# Side-chain swaps in a minibinder for an AraC-type domain

The target was an AraC-type arabinose-binding/dimerisation domain-containing protein from Actinomycetota.

Target sequence: MSTEATTRPRRGISIFRAEEAIPIVETDFMAMPQMTGEALAAGGPEIFMASAPGTDVRVAVRQTPEEGGFSILHVWFKADYPVPRHSHDADCLYYIVSGSAIMGTQTLRPGDGFFIPAGAPYGYNAGPEGVELLEIRHCVAQFNLQMLESNAGKWAAMADTIASHREAWEADTVSPTLAANRAAGAAST

Starting binder sequence: MFSLAKKTQFLIDFYSQRRAELIAEGDPADADLIAALARSIEKLKEMQGFTQADVDEYLASLR

Here is the predicted structure of the unmutated complex.
Amino acid sequence: MSTEATTRPRRGISIFRAEEAIPIVETDFMAMPQMTGEALAAGGPEIFMASAPGTDVRVAVRQTPEEGGFSILHVWFKADYPVPRHSHDADCLYYIVSGSAIMGTQTLRPGDGFFIPAGAPYGYNAGPEGVELLEIRHCVAQFNLQMLESNAGKWAAMADTIASHREAWEADTVSPTLAANRAAGAAST
Amino acid sequence: MFSLAKKTQFLIDFYSQRRAELIAEGDPADADLIAALARSIEKLKEMQGFTQADVDEYLASLR
């Protein structure tokens, strides 16, 4: 008898709109951060949560491994936002679309990028104008966050940055990419 | 729209589950981690009632 009730979905051309991307915190796409005992003692979880006004991370594309597809996070880290040392359980390709990222002695600008293999520790800071970047993964249904920053001084420095930037971050509600798209749309009418 | 309280609750639930798992495993080497998780869970619960000014005051206290 027929077994056709369980056919795989067809893949076609699809369009993703920046304005329709879903905040990652409203999804289950990234697991909640795991922290070391030292990071916990330094106030890491509390500092991490307090940093939220400095971030706008959205799931722009989420195709499943069954689709053979990609995921894209559109990440906006606002002025000077410090991304602590961490790792993920999936490879990730990064691409800068606005502002700058500071990774060690390297300043990365629009058109620059970097690759982080699964398990590799890394961190960076948003530049003084902030940074927008894409995080691109292939065949990933979900990924983790292992927070690897264990230095209490670095956590305290992050707390200082949050305290000094919170009001400016909260007032800054439209990313450069979204602003440019809105301006282009208005000009074409 | 997510508030600080909702985001904080997701983390409280995650760490509470992680702590329960470590306790069930019973490894003595995890004793300090289990205690650190308990302290973080309690602070996060307090933070659910924080205004932005309360958050700033807390962050300043870490200096």
């Amino acid at each position: 008898m027929s077994t056709e009730a369980t056919t795989r979905p067809r893949r076609g051309i699809s369009i993703f709109r920046a304005e329709e991307a879903i905040p990652i915190v409203e999804t289950d796409f990234m697991a909640m951060p795991q922290m070391t005992g030292e990071a916990l003692a330094a106030g890491g979880p509390e500092i991490f949560m307090a940093s939220a006004p400095g971030t706008d991370v959205r799931v722009a594309v989420r195709q499943t491994p069954e689709e053979g597809g990609f995921s894209i996070l559109h990440v906006w880290f606002k002025a000077d936002y410090p991304v602590p040392r961490h790792s993920h359980d999936a490879d990730c390709l990064y691409y800068i679309v606005s502002g700058s990222a500071i990774m060690g002695t390297q300043t990365l600008r629009p058109g620059d990028g970097f690759f982080i293999p699964a398990g590799a520790p890394y961190g960076y800071n948003a530049g003084p104008e902030g940074v927008e970047l894409l995080e691109i993964r292939h065949c990933v249904a979900q990924f983790n966050l292992q927070m690897l920053e264990s230095n209490a001084g670095k956590w305290a420095a992050m707390a200082d940055t949050i305290a000094s930037h919170r009001e400016a971050w909260e007032a800054d509600t439209v990313s450069p990419t979204l602003a440019a798209n809105r301006a282009a749309g208005a000009a074409s009418t | 729209m997510f508030s600080l309280a909702k985001k904080t609750q997701f983390l409280i639930d995650f760490y509470s589950q992680r702590r329960a798992e470590l306790i069930a495993e019973g490894d003595p080497a995890d004793a300090d981690l289990i205690a650190a998780l308990a302290r973080s869970i309690e602070k996060l619960k307090e933070m659910q009632g924080f205004t932005q000014a309360d958050v700033d005051e807390y962050l300043a206290s870490l200096r």

Every complex described here was modeled, and every binding outcome is a prediction rather than a measurement.

## Design 1

Swapping leucine 11 to alanine and tyrosine 15 to leucine was predicted to be neutral, so the starting sequence remained the parent. In the binder's first helix, Leu11 had touched the target's Met32, Pro33, Pro45 and Met49, whereas alanine reached only Met49. Leu15 kept target Pro45 but lost tyrosine's contact with Leu40 and hydrogen bond to the Pro33 backbone. New contacts, including a hydrogen bond from binder Arg18 to target Gln34, may have compensated.

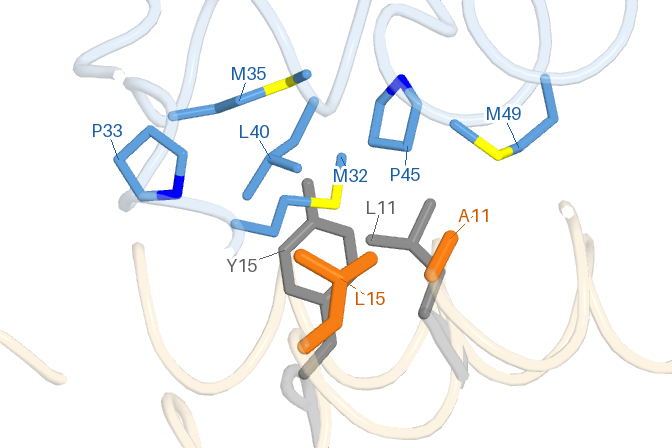
Leucine 11 to alanine and tyrosine 15 to leucine near target Met32, Pro33, Pro45 and Met49, with old side chains gray, new ones orange and target residues blue. These views use one predicted model apiece and draw its polar contacts as dashes; the description keeps to bonds found in a majority of the models.

## Design 2

With phenylalanine 14 to tyrosine and serine 40 to isoleucine, the design underperformed badly in silico. Binder Phe14 had rested on the target loop at Met32, Pro33 and Gln34, while Ser40, in the second helix, grazed the target's Leu40, Pro45 and Glu46. No reliable binding mode emerged, and either the added hydroxyl or the branched side chain could have been responsible.

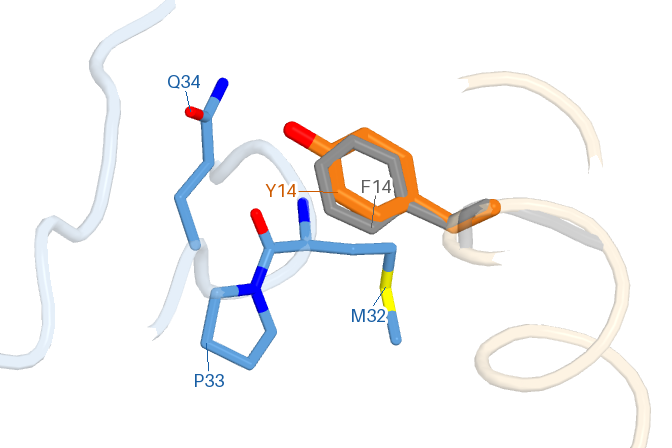
Phenylalanine 14 to tyrosine, overlaid on the parent's pose beside target Met32, Pro33 and Gln34.

## Design 3

Serine 40 to leucine, alone, was predicted to be strongly deleterious. The binder again had no dependable placement. Together with the isoleucine design, this suggested little room for a large nonpolar group beside the target's Leu40, Pro45 and Glu46.

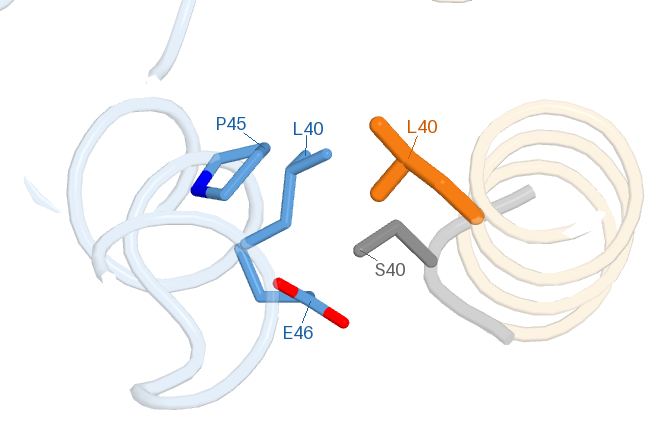
Serine 40 to leucine near the target's Leu40, Pro45 and Glu46.

## Design 4

Combining tyrosine 15 to leucine with leucine 62 to tryptophan was predicted to be very harmful. Leu62, in the binder's third helix, had lain against target Ile47 and Ala159, but the new complex could not be modeled with confidence. Since binder Leu15 had been tolerated in design 1, the bulky indole was the likelier cause, though it was not tested alone.

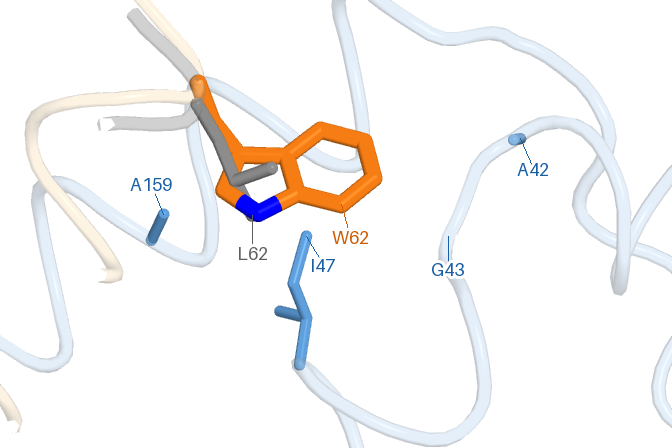
Leucine 62 to tryptophan near target Ala42, Gly43, Ile47 and Ala159.

## Design 5

Lysine 43 to threonine was predicted to be harmless but no improvement, leaving the parent unchanged. Both side chains touched target Glu46, so a positive charge appeared dispensable there. Elsewhere, binder Tyr15 lost its hydrogen bond to the target's Pro33 backbone.

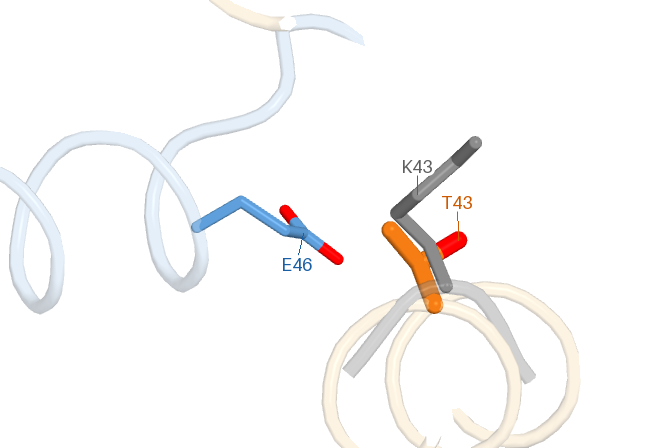
Lysine 43 to threonine beside target Glu46.

## Design 6

The swap of aspartate 13 to glutamate outperformed the parent in silico, and this design replaced it. Neither side chain made a lasting contact with the target, so contacts did not explain the gain. Glutamate generally favors helices more than aspartate does and may have steadied the binder's first helix.

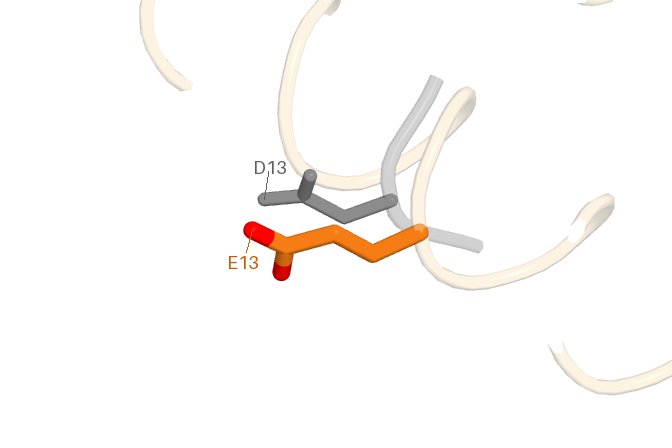
Aspartate 13 to glutamate, with no target residue near enough to draw.

## Design 7

Phenylalanine 14 to leucine, paired with lysine 43 to asparagine, was predicted to be deleterious. Binder Leu14 kept target Met32 but exchanged Gln34 for Pro33. Asn43 formed a hydrogen bond to target Glu46, while binder Ser40 lost the one it made to that residue in the current parent. With no net gain in bonding to Glu46, losing the broad aromatic face may have mattered, but the swaps were not separated.

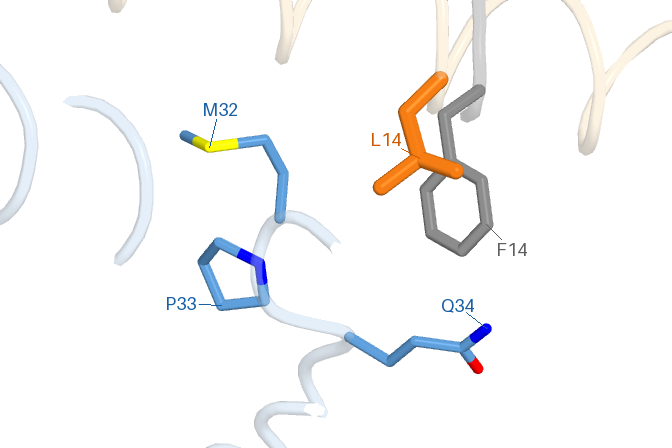
Phenylalanine 14 to leucine against target Met32, Pro33 and Gln34.

## Design 8

Threonine 8 to asparagine and valine 55 to threonine together underperformed in silico. Binder Asn8 leaned on target Met49, which threonine had only brushed, and Thr55 lightly touched target Ala50 and Arg166. Binder Lys6 gained a salt bridge to target Glu26, but Leu11 and Tyr15 slipped off the target's Pro33 and Leu40, respectively. The lost nonpolar packing may have outweighed the polar gains.

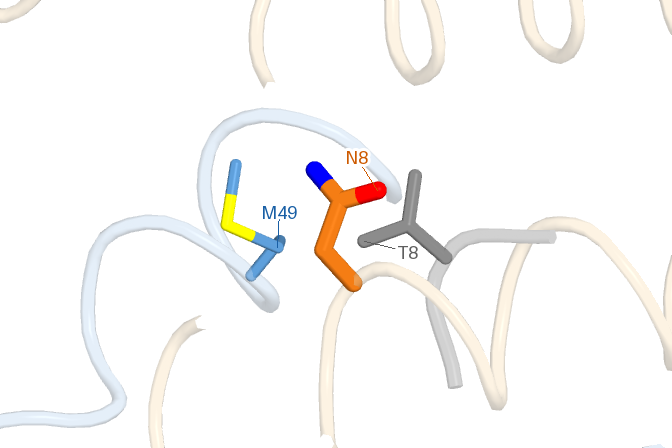
Threonine 8 to asparagine beside target Met49.

## Design 9

A large loss was predicted for threonine 8 to arginine, making it strongly deleterious. The parent's threonine had scarcely reached target Met49, and the variant yielded no trustworthy complex, so contacts offered no explanation. One possibility was that another positive charge was unfavorable next to binder Lys6 and Lys7.

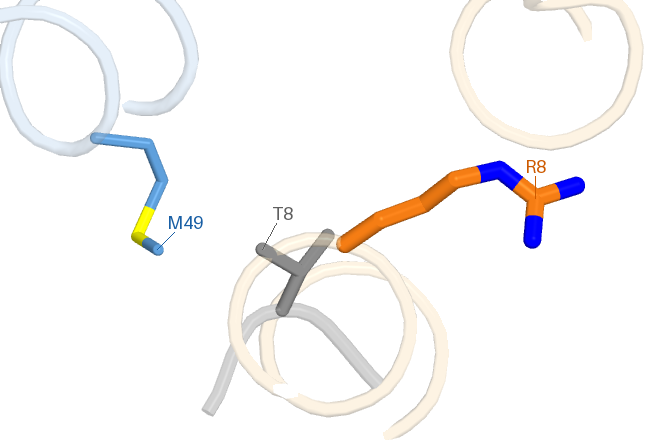
Threonine 8 to arginine, overlaid on the parent's pose beside target Met49.

## Design 10

Swapping phenylalanine 14 to valine and tyrosine 58 to tryptophan was predicted to be harmful. Binder Val14 retained target Met32 but not Gln34, while Trp58 added target Ile47 to tyrosine's contact with Glu46. Binder Leu11 and Leu44 also lost target Pro33 and Pro45, respectively. As in design 7, shrinking position 14 accompanied a decline, hinting that the ring helped seat the first helix.

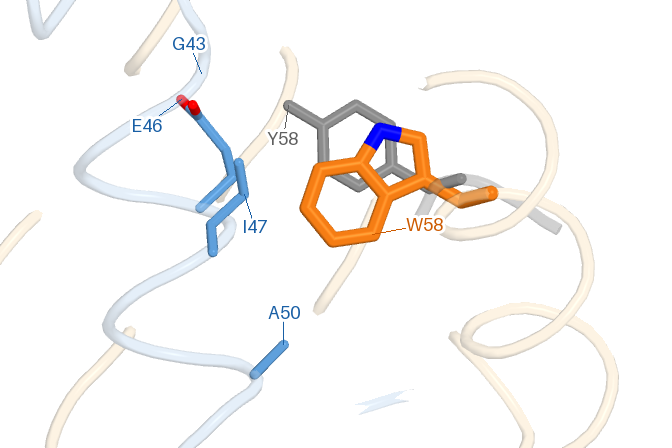
Tyrosine 58 to tryptophan near target Gly43, Glu46, Ile47 and Ala50.

## Design 11

The design carrying lysine 43 to tyrosine underperformed by a wide margin in silico. No convincing bound arrangement was found. Because threonine had been tolerated, a rigid ring beside target Glu46 seemed a likelier problem than the loss of charge.

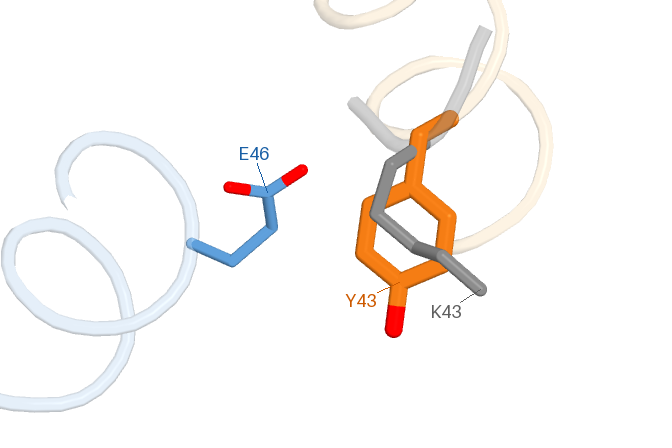
Lysine 43 to tyrosine beside target Glu46.

## Design 12

Leucine 59 to tyrosine was predicted to be highly deleterious. From the binder's third helix, Leu59 had nestled among the target's Ala50, Ala159, Ile162 and Ala163. The variant's placement was uncertain, but a longer, hydroxyl-tipped ring probably suited this compact nonpolar site poorly.

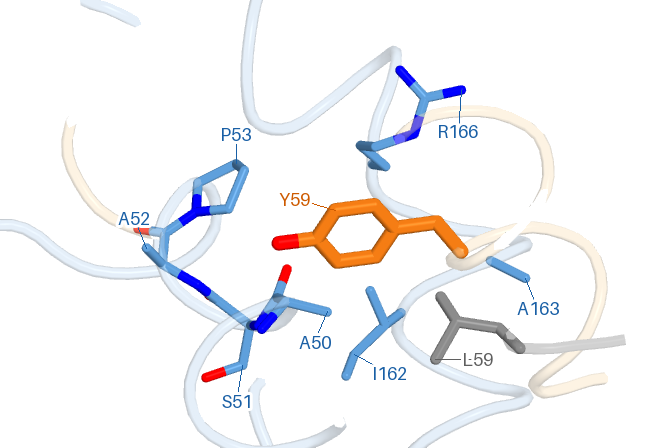
Leucine 59 to tyrosine, overlaid on the parent's pose near target Ala50, Ile162, Ala163 and Arg166.

## Design 13

Together, leucine 11 to lysine and leucine 62 to asparagine were predicted to be severely harmful. In the parent, Leu11 had covered target Met32, Pro33 and Met49, and Leu62 had touched target Ile47. No credible complex remained. Both swaps brought polar groups to greasy surfaces, where shedding water is costly, so either could have caused the decline.

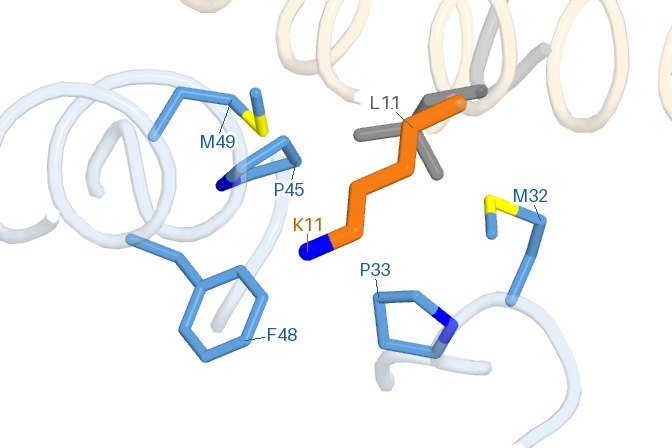
Leucine 11 to lysine, overlaid on the parent's pose near target Met32, Pro33, Phe48 and Met49.

## Design 14

Phenylalanine 10 to leucine with glutamine 52 to serine was predicted to be beneficial, and this design became the parent. Binder Leu10 preserved the contact with target Met32. In the third helix, Ser52 kept glutamine's hydrogen bonding to target Arg166 and added a backbone hydrogen bond, while binder Val55 gained contact with the same arginine. The shorter side chain may have allowed a closer approach, although neither swap was tested alone.

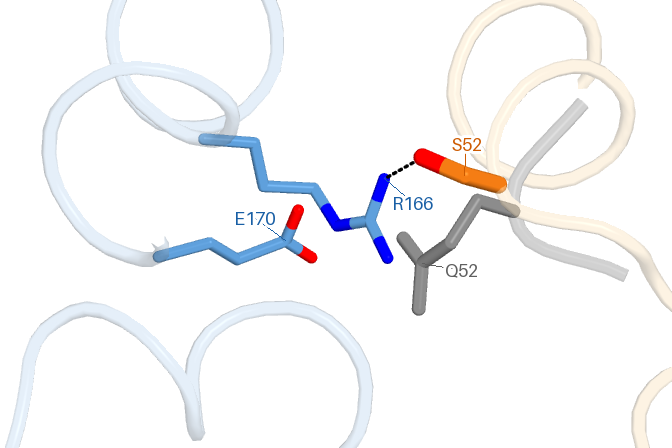
Glutamine 52 to serine near target Arg166 and Glu170.

## Design 15

With lysine 7 to methionine and threonine 8 to arginine, the design greatly outperformed the parent in silico and took its place. Lys7 had touched target Val25 and Met49, whereas Met7 lay against Met32, Phe48 and Met49. Binder Arg8 also rested on Met49. Binder Phe2, Leu10 and Leu11 gained target Ala52, Val25 and Phe48, respectively, although Tyr15, Ser40 and Leu44 lost some contacts.

Methionine's flexible, uncharged side chain plausibly suited this hydrophobic patch better than lysine. Removing that charge might also explain why Arg8 was accommodated here but not in design 9. However, Met7 was never tested alone, and the parent had changed in between.

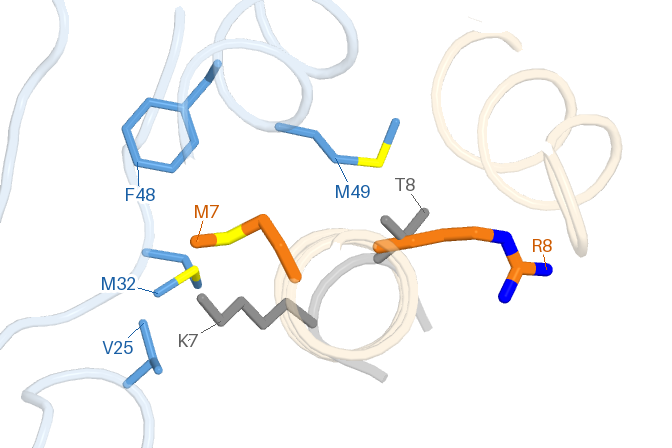
Lysine 7 to methionine and threonine 8 to arginine near target Val25, Met32, Phe48 and Met49.

## Design 16

Swapping leucine 59 to arginine and leucine 62 to phenylalanine was predicted to be very harmful. Binder Arg59 made a salt bridge to target Asp160 and kept Ala159, but abandoned Ala50, Ile162 and Ala163. Phe62 left target Ile47 for Ala42 and Gly43, and binder Arg63 lost its packing against Asp160. The new ion pair apparently could not repay the lost nonpolar fit.

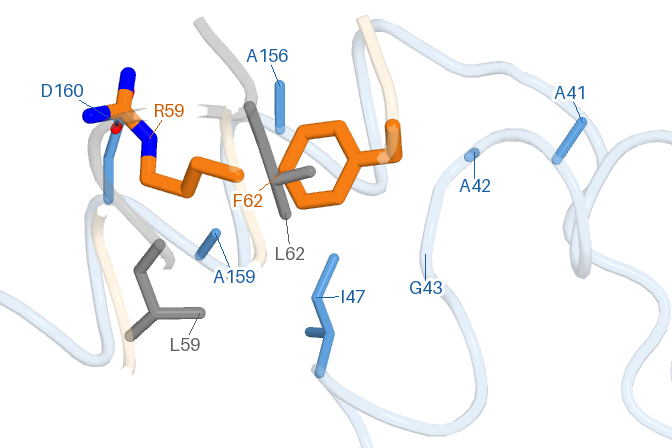
Leucine 59 to arginine and leucine 62 to phenylalanine near target Ala42, Gly43, Ile47, Ala159 and Asp160.

## The final design

Design 15 was the best overall, greatly outperforming the start in silico with a confidently modeled interface. It carried Glu13 from design 6, Leu10 and Ser52 from design 14, and its own Met7 and Arg8.

Final binder sequence: MFSLAKMRQLLIEFYSQRRAELIAEGDPADADLIAALARSIEKLKEMQGFTSADVDEYLASLR

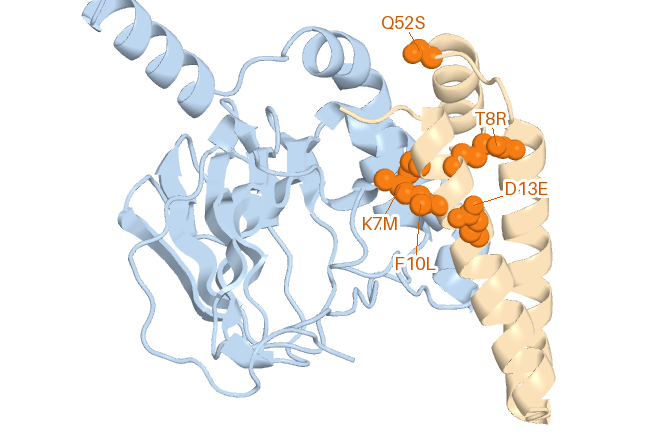
The final complex, with the target pale blue, the binder pale orange and side chains that differ from the start as orange spheres.

## What the predictions favored

The predictions favored nonpolar coverage of the target's Val25, Met32, Pro33, Phe48 and Met49 by binder Met7, Leu10, Leu11 and Phe14. Arg8 was favorable only in the design containing Met7, and Glu13 was predicted to help without a steady target contact. On the third helix, leucine was preferred at position 59, against target Ala50, Ala159, Ile162 and Ala163, and at position 62, against target Ile47.

Polar contacts completed the modeled interface. Binder Ser52 hydrogen-bonded to target Arg166 and Glu170, and Tyr15 to the target's Pro33 backbone, though that bond appeared dispensable. Binder Asp56 and Arg63 formed salt bridges with target Arg166 and Asp160, respectively, but neither was varied.

The predictions argued against large nonpolar side chains at binder position 40, where serine served, and against tyrosine at 43 or 59. With less certainty, because the swaps came in pairs, they also disfavored smaller side chains at 14, charge at 11 or 59, and aromatic or polar replacements at 62.